# Single edits to a minibinder against an alphaproteobacterial metal-binding protein

The target is a metal-binding protein from Alphaproteobacteria, or possibly one domain of it.

Target sequence: MSKSLKKYGSRLLIALAATSVMTLSSVAAHAANLEAKIIKNPNCGCCTMHGDYLRAHGFDVTITNDENVYDIARMAGVPDEMQGCHLTMIDGYAISGHVPVETILKMLEERPDITAITLPGMPMGSPGMGGQKEAPFEIYSLKAGQAEIYDVR

Starting binder sequence: QESEWERLFLELLEDGSDLAEELYRIFRKSLSLEEFEENAKKAVGKNSSAIILVEFFVERLRRKQ

This is the structural model for those sequences.
């Protein structure tokens, strides 16, 4: 699909000539339907429910099943001991586990110089998980393999 | 900029992944971010998870520009 974007060079010229119309269209589309690409183990039901949760909050969610999700998450900068059960890629950020949408939106607003955020494991009551919340959710940011508390919910 | 890219890939290489080594090799030979993305996607083929990972690296590197 990158081919179709490159082949529309003549449309760029038209778009520049219609500045007022293109401006209105561009502003209306920017915040809505950010793509969230989830990679998860095929048998993870709670991972799918986290995807449904993100979709309900306005993300355009796609799901890819891959048994190697934990290796992919490690390559995305999330050490094994810090991982949740799935990986979500949004706009150049990696998100591991059942991270609340409030933290995701905070990160997307702040645009910190980090690789990833993570809620390790599968804490009870986190989005997409069942059960009762037993403790605050400590979400860590990751940069160069170093973890810091980024948000607490 | 190139030193930050190399540092990121060197950290991945310490994990010993065959994919990370291949992506680093392609990065070293690429003259632009667009060339890296094109060659990396070609190398990983139809592997959807690897395509997503390549796109993540490209988007992240683009933020550093």
């Amino acid at each position: 699909m990158s081919k179709s974007l490159k082949k529309y060079g003549s449309r760029l010229l038209i778009a520049l000539a219609a500045t007022s119309v293109m401006t209105l269209s561009s502003v209306a589309a920017h915040a809505a339907n950010l793509e969230a690409k989830i990679i998860k183990n095929p048998n993870c039901g709670c991972c799918t429910m986290h995807g449904d949760y993100l979709r309900a909050h306005g993300f355009d969610v796609t799901i890819t099943n891959d048994e190697n999700v934990y290796d992919i998450a490690r390559m995305a900068g999330v050490p094994d001991e810090m991982q949740g059960c799935h990986l979500t890629m949004i706009d150049g950020y990696a998100i591991s586990g059942h991270v609340p949408v409030e933290t995701i939106l905070k990160m997307l607003e702040e645009r910190p110089d980090i690789t990833a955020i993570t809620l390790p494991g599968m804490p009870m009551g986190s989005p997409g998980m069942g059960g009762q919340k037993e403790a605050p959710f400590e979400i860590y940011s990751l940069k160069a393999g170093q973890a810091e508390i980024y948000d607490v919910r | 900029q190139e030193s930050e890219w190399e540092r990121l890939f060197l950290e991945l290489l310490e994990d010993g992944s065959d994919l990370a080594e291949e992506l680093y090799r392609i990065f070293r030979k690429s003259l632009s971010l667009e060339e890296f993305e094109e060659n990396a996607k070609k190398a990983v083929g139809k592997n959807s998870s690897a395509i997503i990972l390549v796109e993540f690296f490209v988007e992240r590197l683009r933020r550093k520009q």

Every statement about binding rests on a prediction, with structures and outcomes alike computed rather than measured.

## 1. p.Leu12Met

The starting binder serves as the reference until a mutant surpasses it. Its Leu12, in helix 1, rests against target Met75 and is changed to methionine. Predicted affinity stays about the same, and the edit is not kept. Met12 only grazes Met75, which suggests that close packing from this position contributes little.

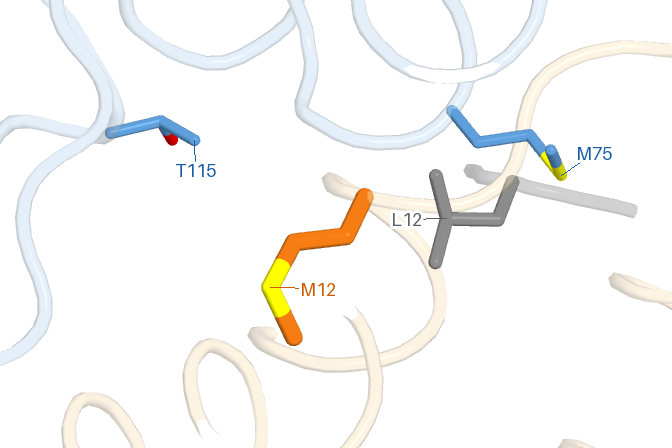
The p.Leu12Met site with the old binder laid onto the new pose, showing the old side chain in gray, the new one in orange, and target Met75 and Thr115 in blue. In every panel, a dashed line is a polar contact in that particular model; a bond that most other predictions lack is treated as absent in the text.

## 2. p.Arg60Phe

Phenylalanine replaces Arg60 in binder helix 4, which lies against target Thr115 and hydrogen-bonds to it. The mutant comes out about level with the reference, so arginine stays. Phe60 still touches Thr115 without the hydrogen bond, while binder Leu53 loses contact with target Ala76. That bond appears dispensable.

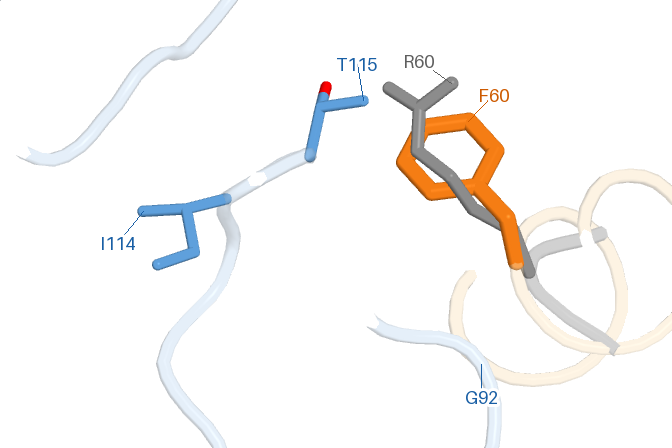
The p.Arg60Phe edit beside target Gly92, Ile114 and Thr115.

## 3. p.Asp15Phe

Asp15, in binder helix 1, forms a salt bridge with target Arg74 and is changed to phenylalanine. The calculation has no clear preference, and the reference stands. The ring lies against Arg74, so packing on that long side chain may compensate for the lost charge pair.

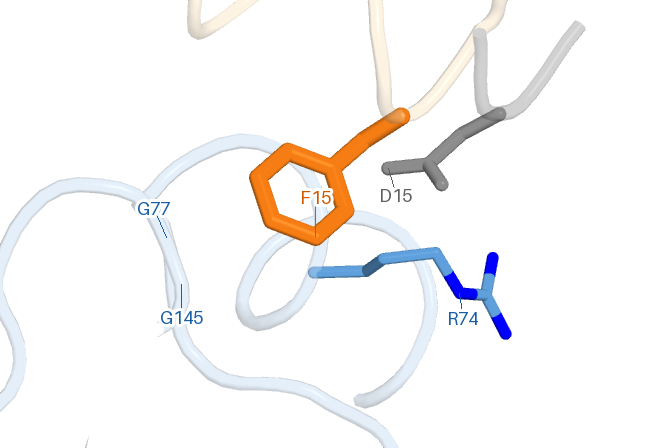
The p.Asp15Phe edit with target Arg74, Gly77 and Gly145.

## 4. p.Ser49Lys

Lysine replaces Ser49 in binder helix 4, which sits against target Ile39, Asp66 and Ile72 and hydrogen-bonds to Asp66. Predicted affinity falls sharply, and serine is retained.

The binder shifts, and Lys49 meets target Asn68 and Ile72 instead of pairing with Asp66. Binder Ser48 takes over the bond to Asp66, and binder Ile52 trades target Lys37 for Ile72. Binder Leu53 leaves target Ala76, and binder Arg63 loses its bond to the target Gly92 backbone. Lysine is probably too long for the space that serine occupies.

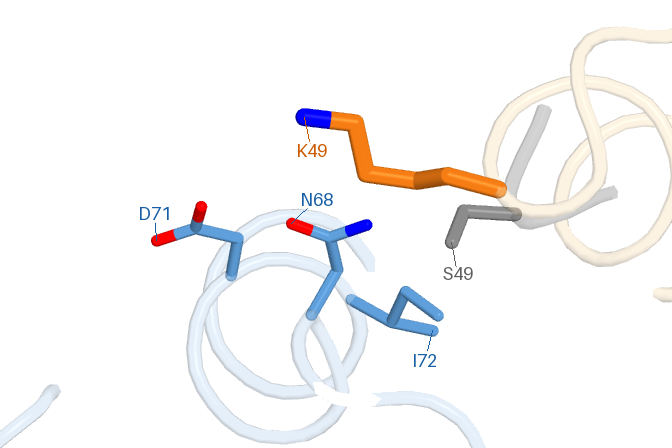
The p.Ser49Lys edit with target Asn68, Asp71 and Ile72, the old binder laid onto the new pose.

## 5. p.Glu59Pro

Glu59, in binder helix 4, hydrogen-bonds to the backbone of target Gly92 and becomes proline. This mutant comes out far behind in the prediction and is dropped. It has no reliably modelled position on the target. Proline lacks the amide hydrogen needed for helical hydrogen bonding, so it likely distorts the helix that supplies most of the interface.

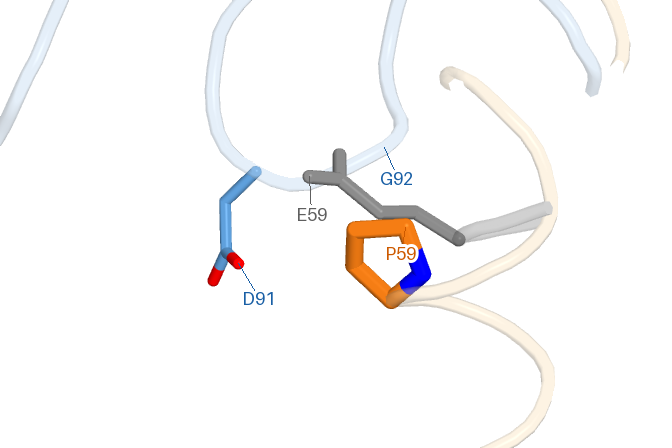
The p.Glu59Pro edit with target Asp91 and Gly92.

## 6. p.Ala20Gly

Glycine replaces Ala20 in binder helix 2, which makes only glancing contact with target Met75. Predicted affinity rises, and this mutant becomes the reference. Gly20 has similarly little contact with Met75, so the contacts do not explain the gain.

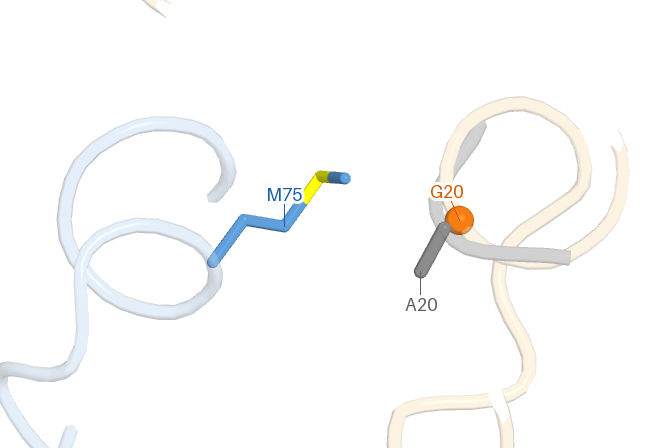
The p.Ala20Gly edit near target Met75.

## 7. p.Phe56Met

Phe56, in binder helix 4, nestles among target Ala76, Met89, Gly92, Tyr93, Ala94 and Thr115, and is changed to methionine. Predicted affinity decreases relative to the Gly20 reference, and the edit is discarded.

Met56 reaches only Ala76, Met89 and Gly92. Binder Glu59 gains contact with target Asp91, and binder Arg60 bonds to the target backbone at Ala76 and Gly92. However, binder Ser49 and Leu53 leave target Ile72, and binder Arg63 loses its bond to Gly92. A flexible chain seems to cover this patch less well than a flat ring.

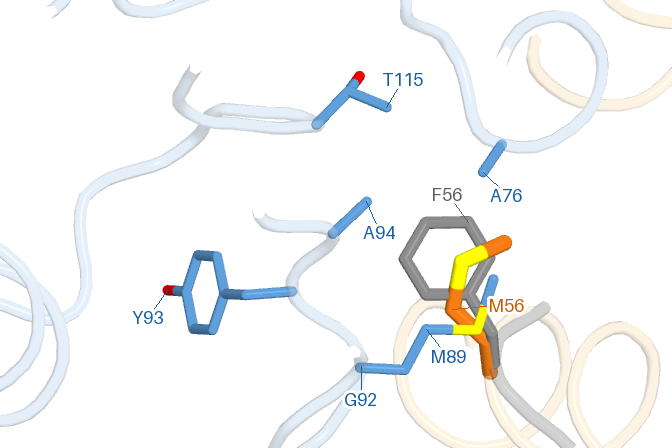
The p.Phe56Met edit among target Ala76, Met89, Gly92, Tyr93, Ala94 and Thr115.

## 8. p.Phe56Asn

Binder Phe56, covering the same patch, is next changed to asparagine. The mutant is disfavored by the calculation, leaving the reference in place. Asn56 touches only target Met89 and Gly92. The short, polar amide probably leaves much of the nonpolar surface uncovered.

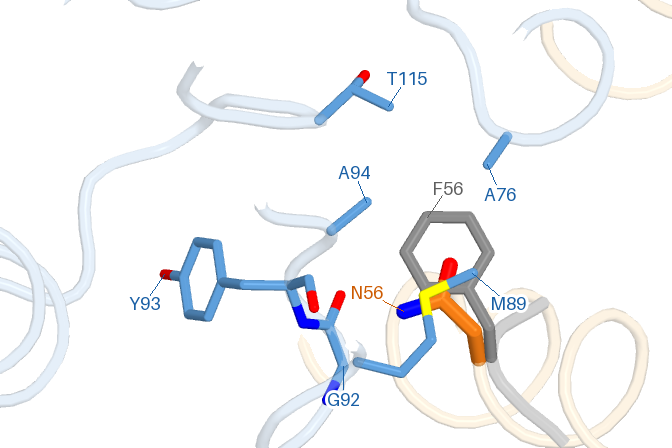
The p.Phe56Asn edit with target Ala76, Met89, Gly92, Tyr93, Ala94 and Thr115.

## 9. p.Phe56Trp

Tryptophan now replaces binder Phe56 on the patch around target Met89 and Tyr93. Predicted affinity falls, so phenylalanine remains.

Trp56 keeps all the old partners and adds a hydrogen bond to the target Gly92 backbone. Elsewhere, binder Ser49 parts from target Ile39 and Ile72, binder Asp15 trades its salt bridge with target Arg74 for simple packing, and binder Ser17 reaches target Met75. The larger ring system may fit only at a cost to the rest of the interface.

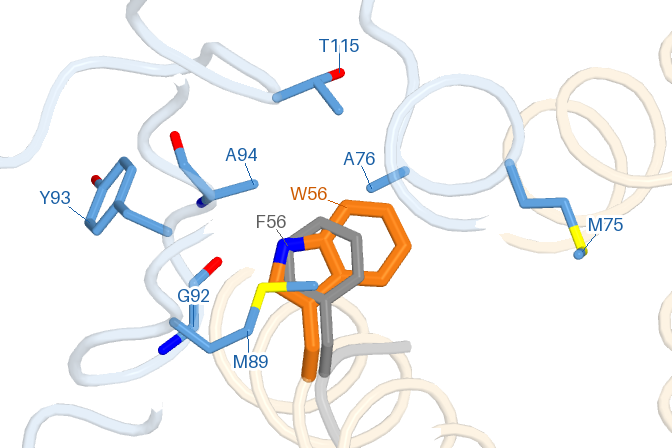
The p.Phe56Trp edit among target Met75, Ala76, Met89, Gly92, Tyr93, Ala94 and Thr115.

## 10. p.Leu53Glu

Leu53, in binder helix 4, presses against Ile72, Met75 and Ala76 on a target helix and is changed to glutamate. Predicted affinity decreases steeply, and the edit is rejected. No dependable arrangement of the complex emerges. The likely cause is the cost of stripping water from a carboxylate to place it against nonpolar side chains.

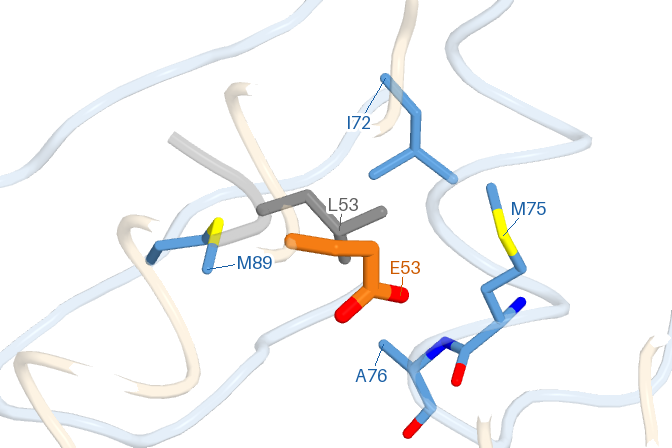
The p.Leu53Glu edit with target Ile72, Met75, Ala76 and Met89.

## 11. p.Phe57Tyr

Tyrosine replaces Phe57 in binder helix 4, which just brushes target Met75. Predicted affinity is essentially unchanged, as is the reference. Tyr57 forms a hydrogen bond to the Met75 backbone, which may do little more than replace bonds that both groups would otherwise make with water.

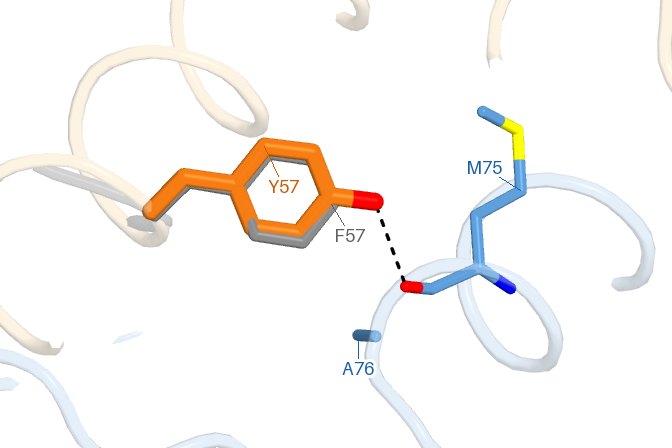
The p.Phe57Tyr edit beside target Met75 and Ala76.

## 12. p.Leu53Asp

Binder Leu53, in contact with target Ile72, Met75 and Ala76, is changed to aspartate. The calculation strongly disfavors this mutant, and it is set aside. As with glutamate, the binder cannot be placed with confidence. Acids of different lengths fare alike, which points to charge on a hydrophobic surface as the problem.

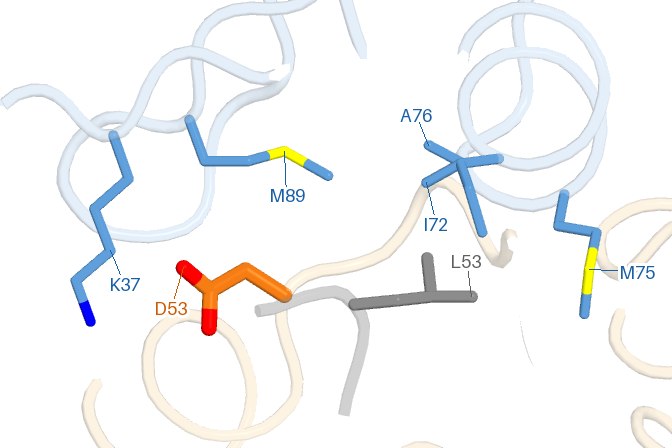
The p.Leu53Asp mutant laid onto the earlier design's pose, with target Lys37, Ile72, Met75, Ala76 and Met89.

## 13. p.Leu53Phe

Phenylalanine replaces binder Leu53 opposite target Ile72, Met75 and Ala76. The mutant comes out ahead in the prediction and becomes the reference, carrying both Gly20 and Phe53.

Phe53 touches the same residues as leucine. Binder Asp15 and Ser17 gain contact with target Met75, and binder Glu11 with target Ala144, while binder Ser49 loses target Ile39 and Ile72. The broader nonpolar side chain plausibly covers the target helix more fully, although the added contacts elsewhere may also contribute.

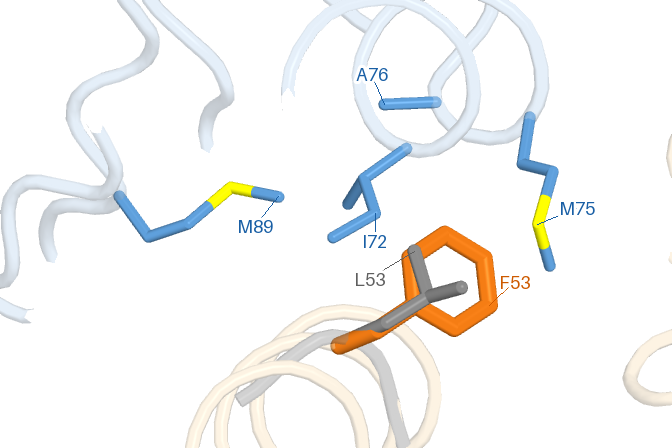
The p.Leu53Phe edit with target Ile72, Met75, Ala76 and Met89.

## 14. p.Phe56Tyr

In the new reference, binder Phe56 contacts target Ala76, Met89, Gly92, Tyr93 and Ala94, and here it becomes tyrosine. Predicted affinity holds roughly steady, and the edit is not carried forward. Tyr56 preserves that packing and hydrogen-bonds to the target backbone at Ala76 and Thr115. The fit of a single six-membered ring appears to matter more than extra polar bonds.

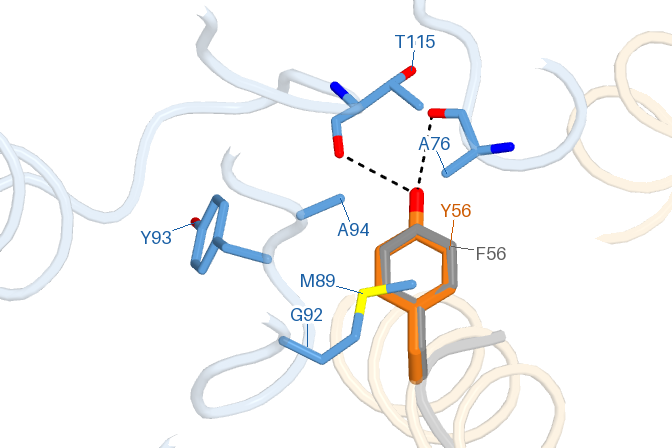
The p.Phe56Tyr edit among target Ala76, Met89, Gly92, Tyr93, Ala94 and Thr115.

## 15. p.Glu11Asn

Asparagine replaces Glu11 in binder helix 1, which leans on target Ala144. The prediction places the mutant about even with the reference, so glutamate stays. Asn11 makes no persistent contact with the target, suggesting that the Ala144 contact adds little.

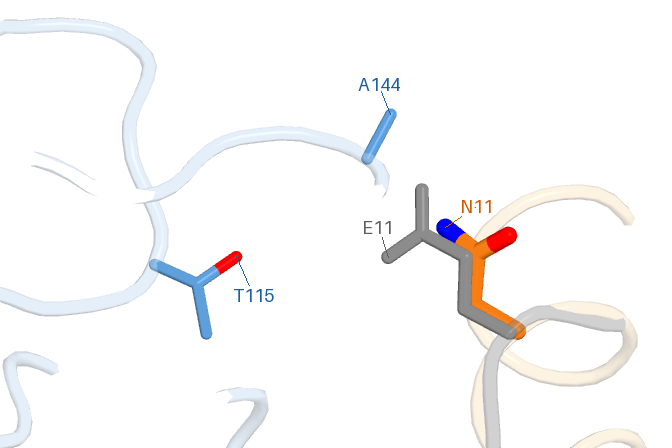
The p.Glu11Asn edit with target Thr115 and Ala144.

## 16. p.Glu55Asp

Glu55, in binder helix 4, forms a salt bridge with target Lys37 and is shortened to aspartate. The edit is neither favored nor disfavored by the calculation and is not adopted. Asp55 keeps the salt bridge, probably because the flexible lysine can reach either acid.

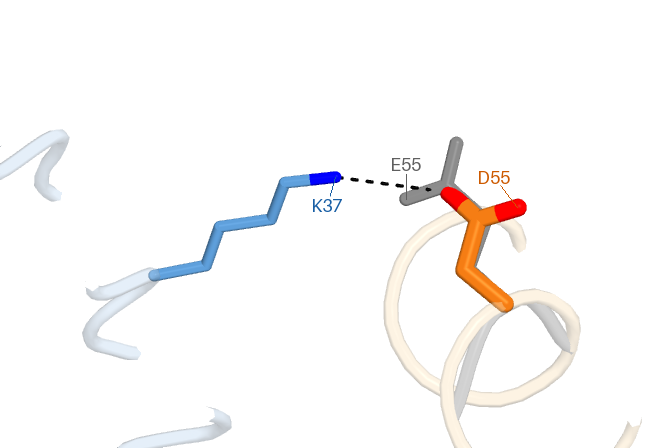
The p.Glu55Asp edit beside target Lys37.

## Final design and the target's preferences

The best design is mutant 13, which combines p.Ala20Gly and p.Leu53Phe. It comes out far ahead of the starting binder in the prediction, and its interface is modelled with confidence.

Final binder sequence: QESEWERLFLELLEDGSDLGEELYRIFRKSLSLEEFEENAKKAVGKNSSAIIFVEFFVERLRRKQ

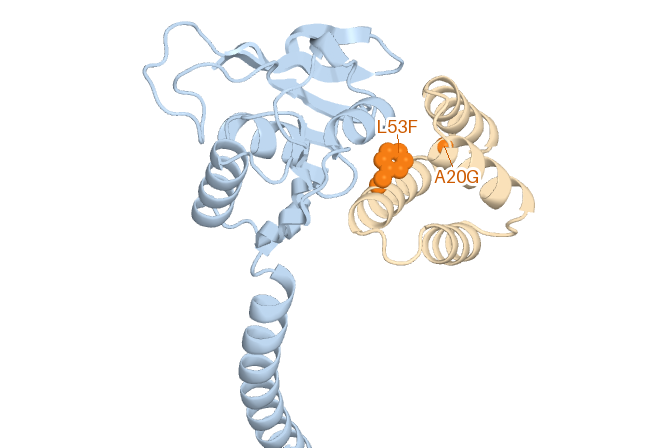
The final complex, with the target in pale blue, the binder in pale orange, and the p.Ala20Gly and p.Leu53Phe changes as orange spheres.

The predictions favor a binder whose helix 4 presents a hydrophobic center. Binder Ile52 meets target Lys37, Ile39 and Met89, while binder Phe53 covers target Ile72, Met75 and Ala76, where it is preferred to leucine. Binder position 56 is best served by phenylalanine or tyrosine, lying across the patch around target Met89 and Tyr93. Binder Leu12, Asp15, Ser17 and Leu19 gather around target Met75, and glycine is favored over alanine at binder position 20 for reasons that remain unclear.

Around this center, binder Asp15, Glu55, Arg63 and Lys64 pair with target Arg74, Lys37, Asp91 and Asp113, respectively. The rim looks tolerant where tested, since the edits at binder positions 11, 12, 15, 55, 57 and 60 leave predicted affinity about the same. Binder position 49 is more selective, with a small serine beside target Asp66 strongly favored over lysine.

The calculation also weighs heavily against an acid at binder position 53 or proline at 59, and less heavily against methionine, asparagine or tryptophan at 56. Overall, it favors an unbroken helix with well-fitted aromatic rings at 53 and 56, and shows no clear reward for the added hydrogen bonds.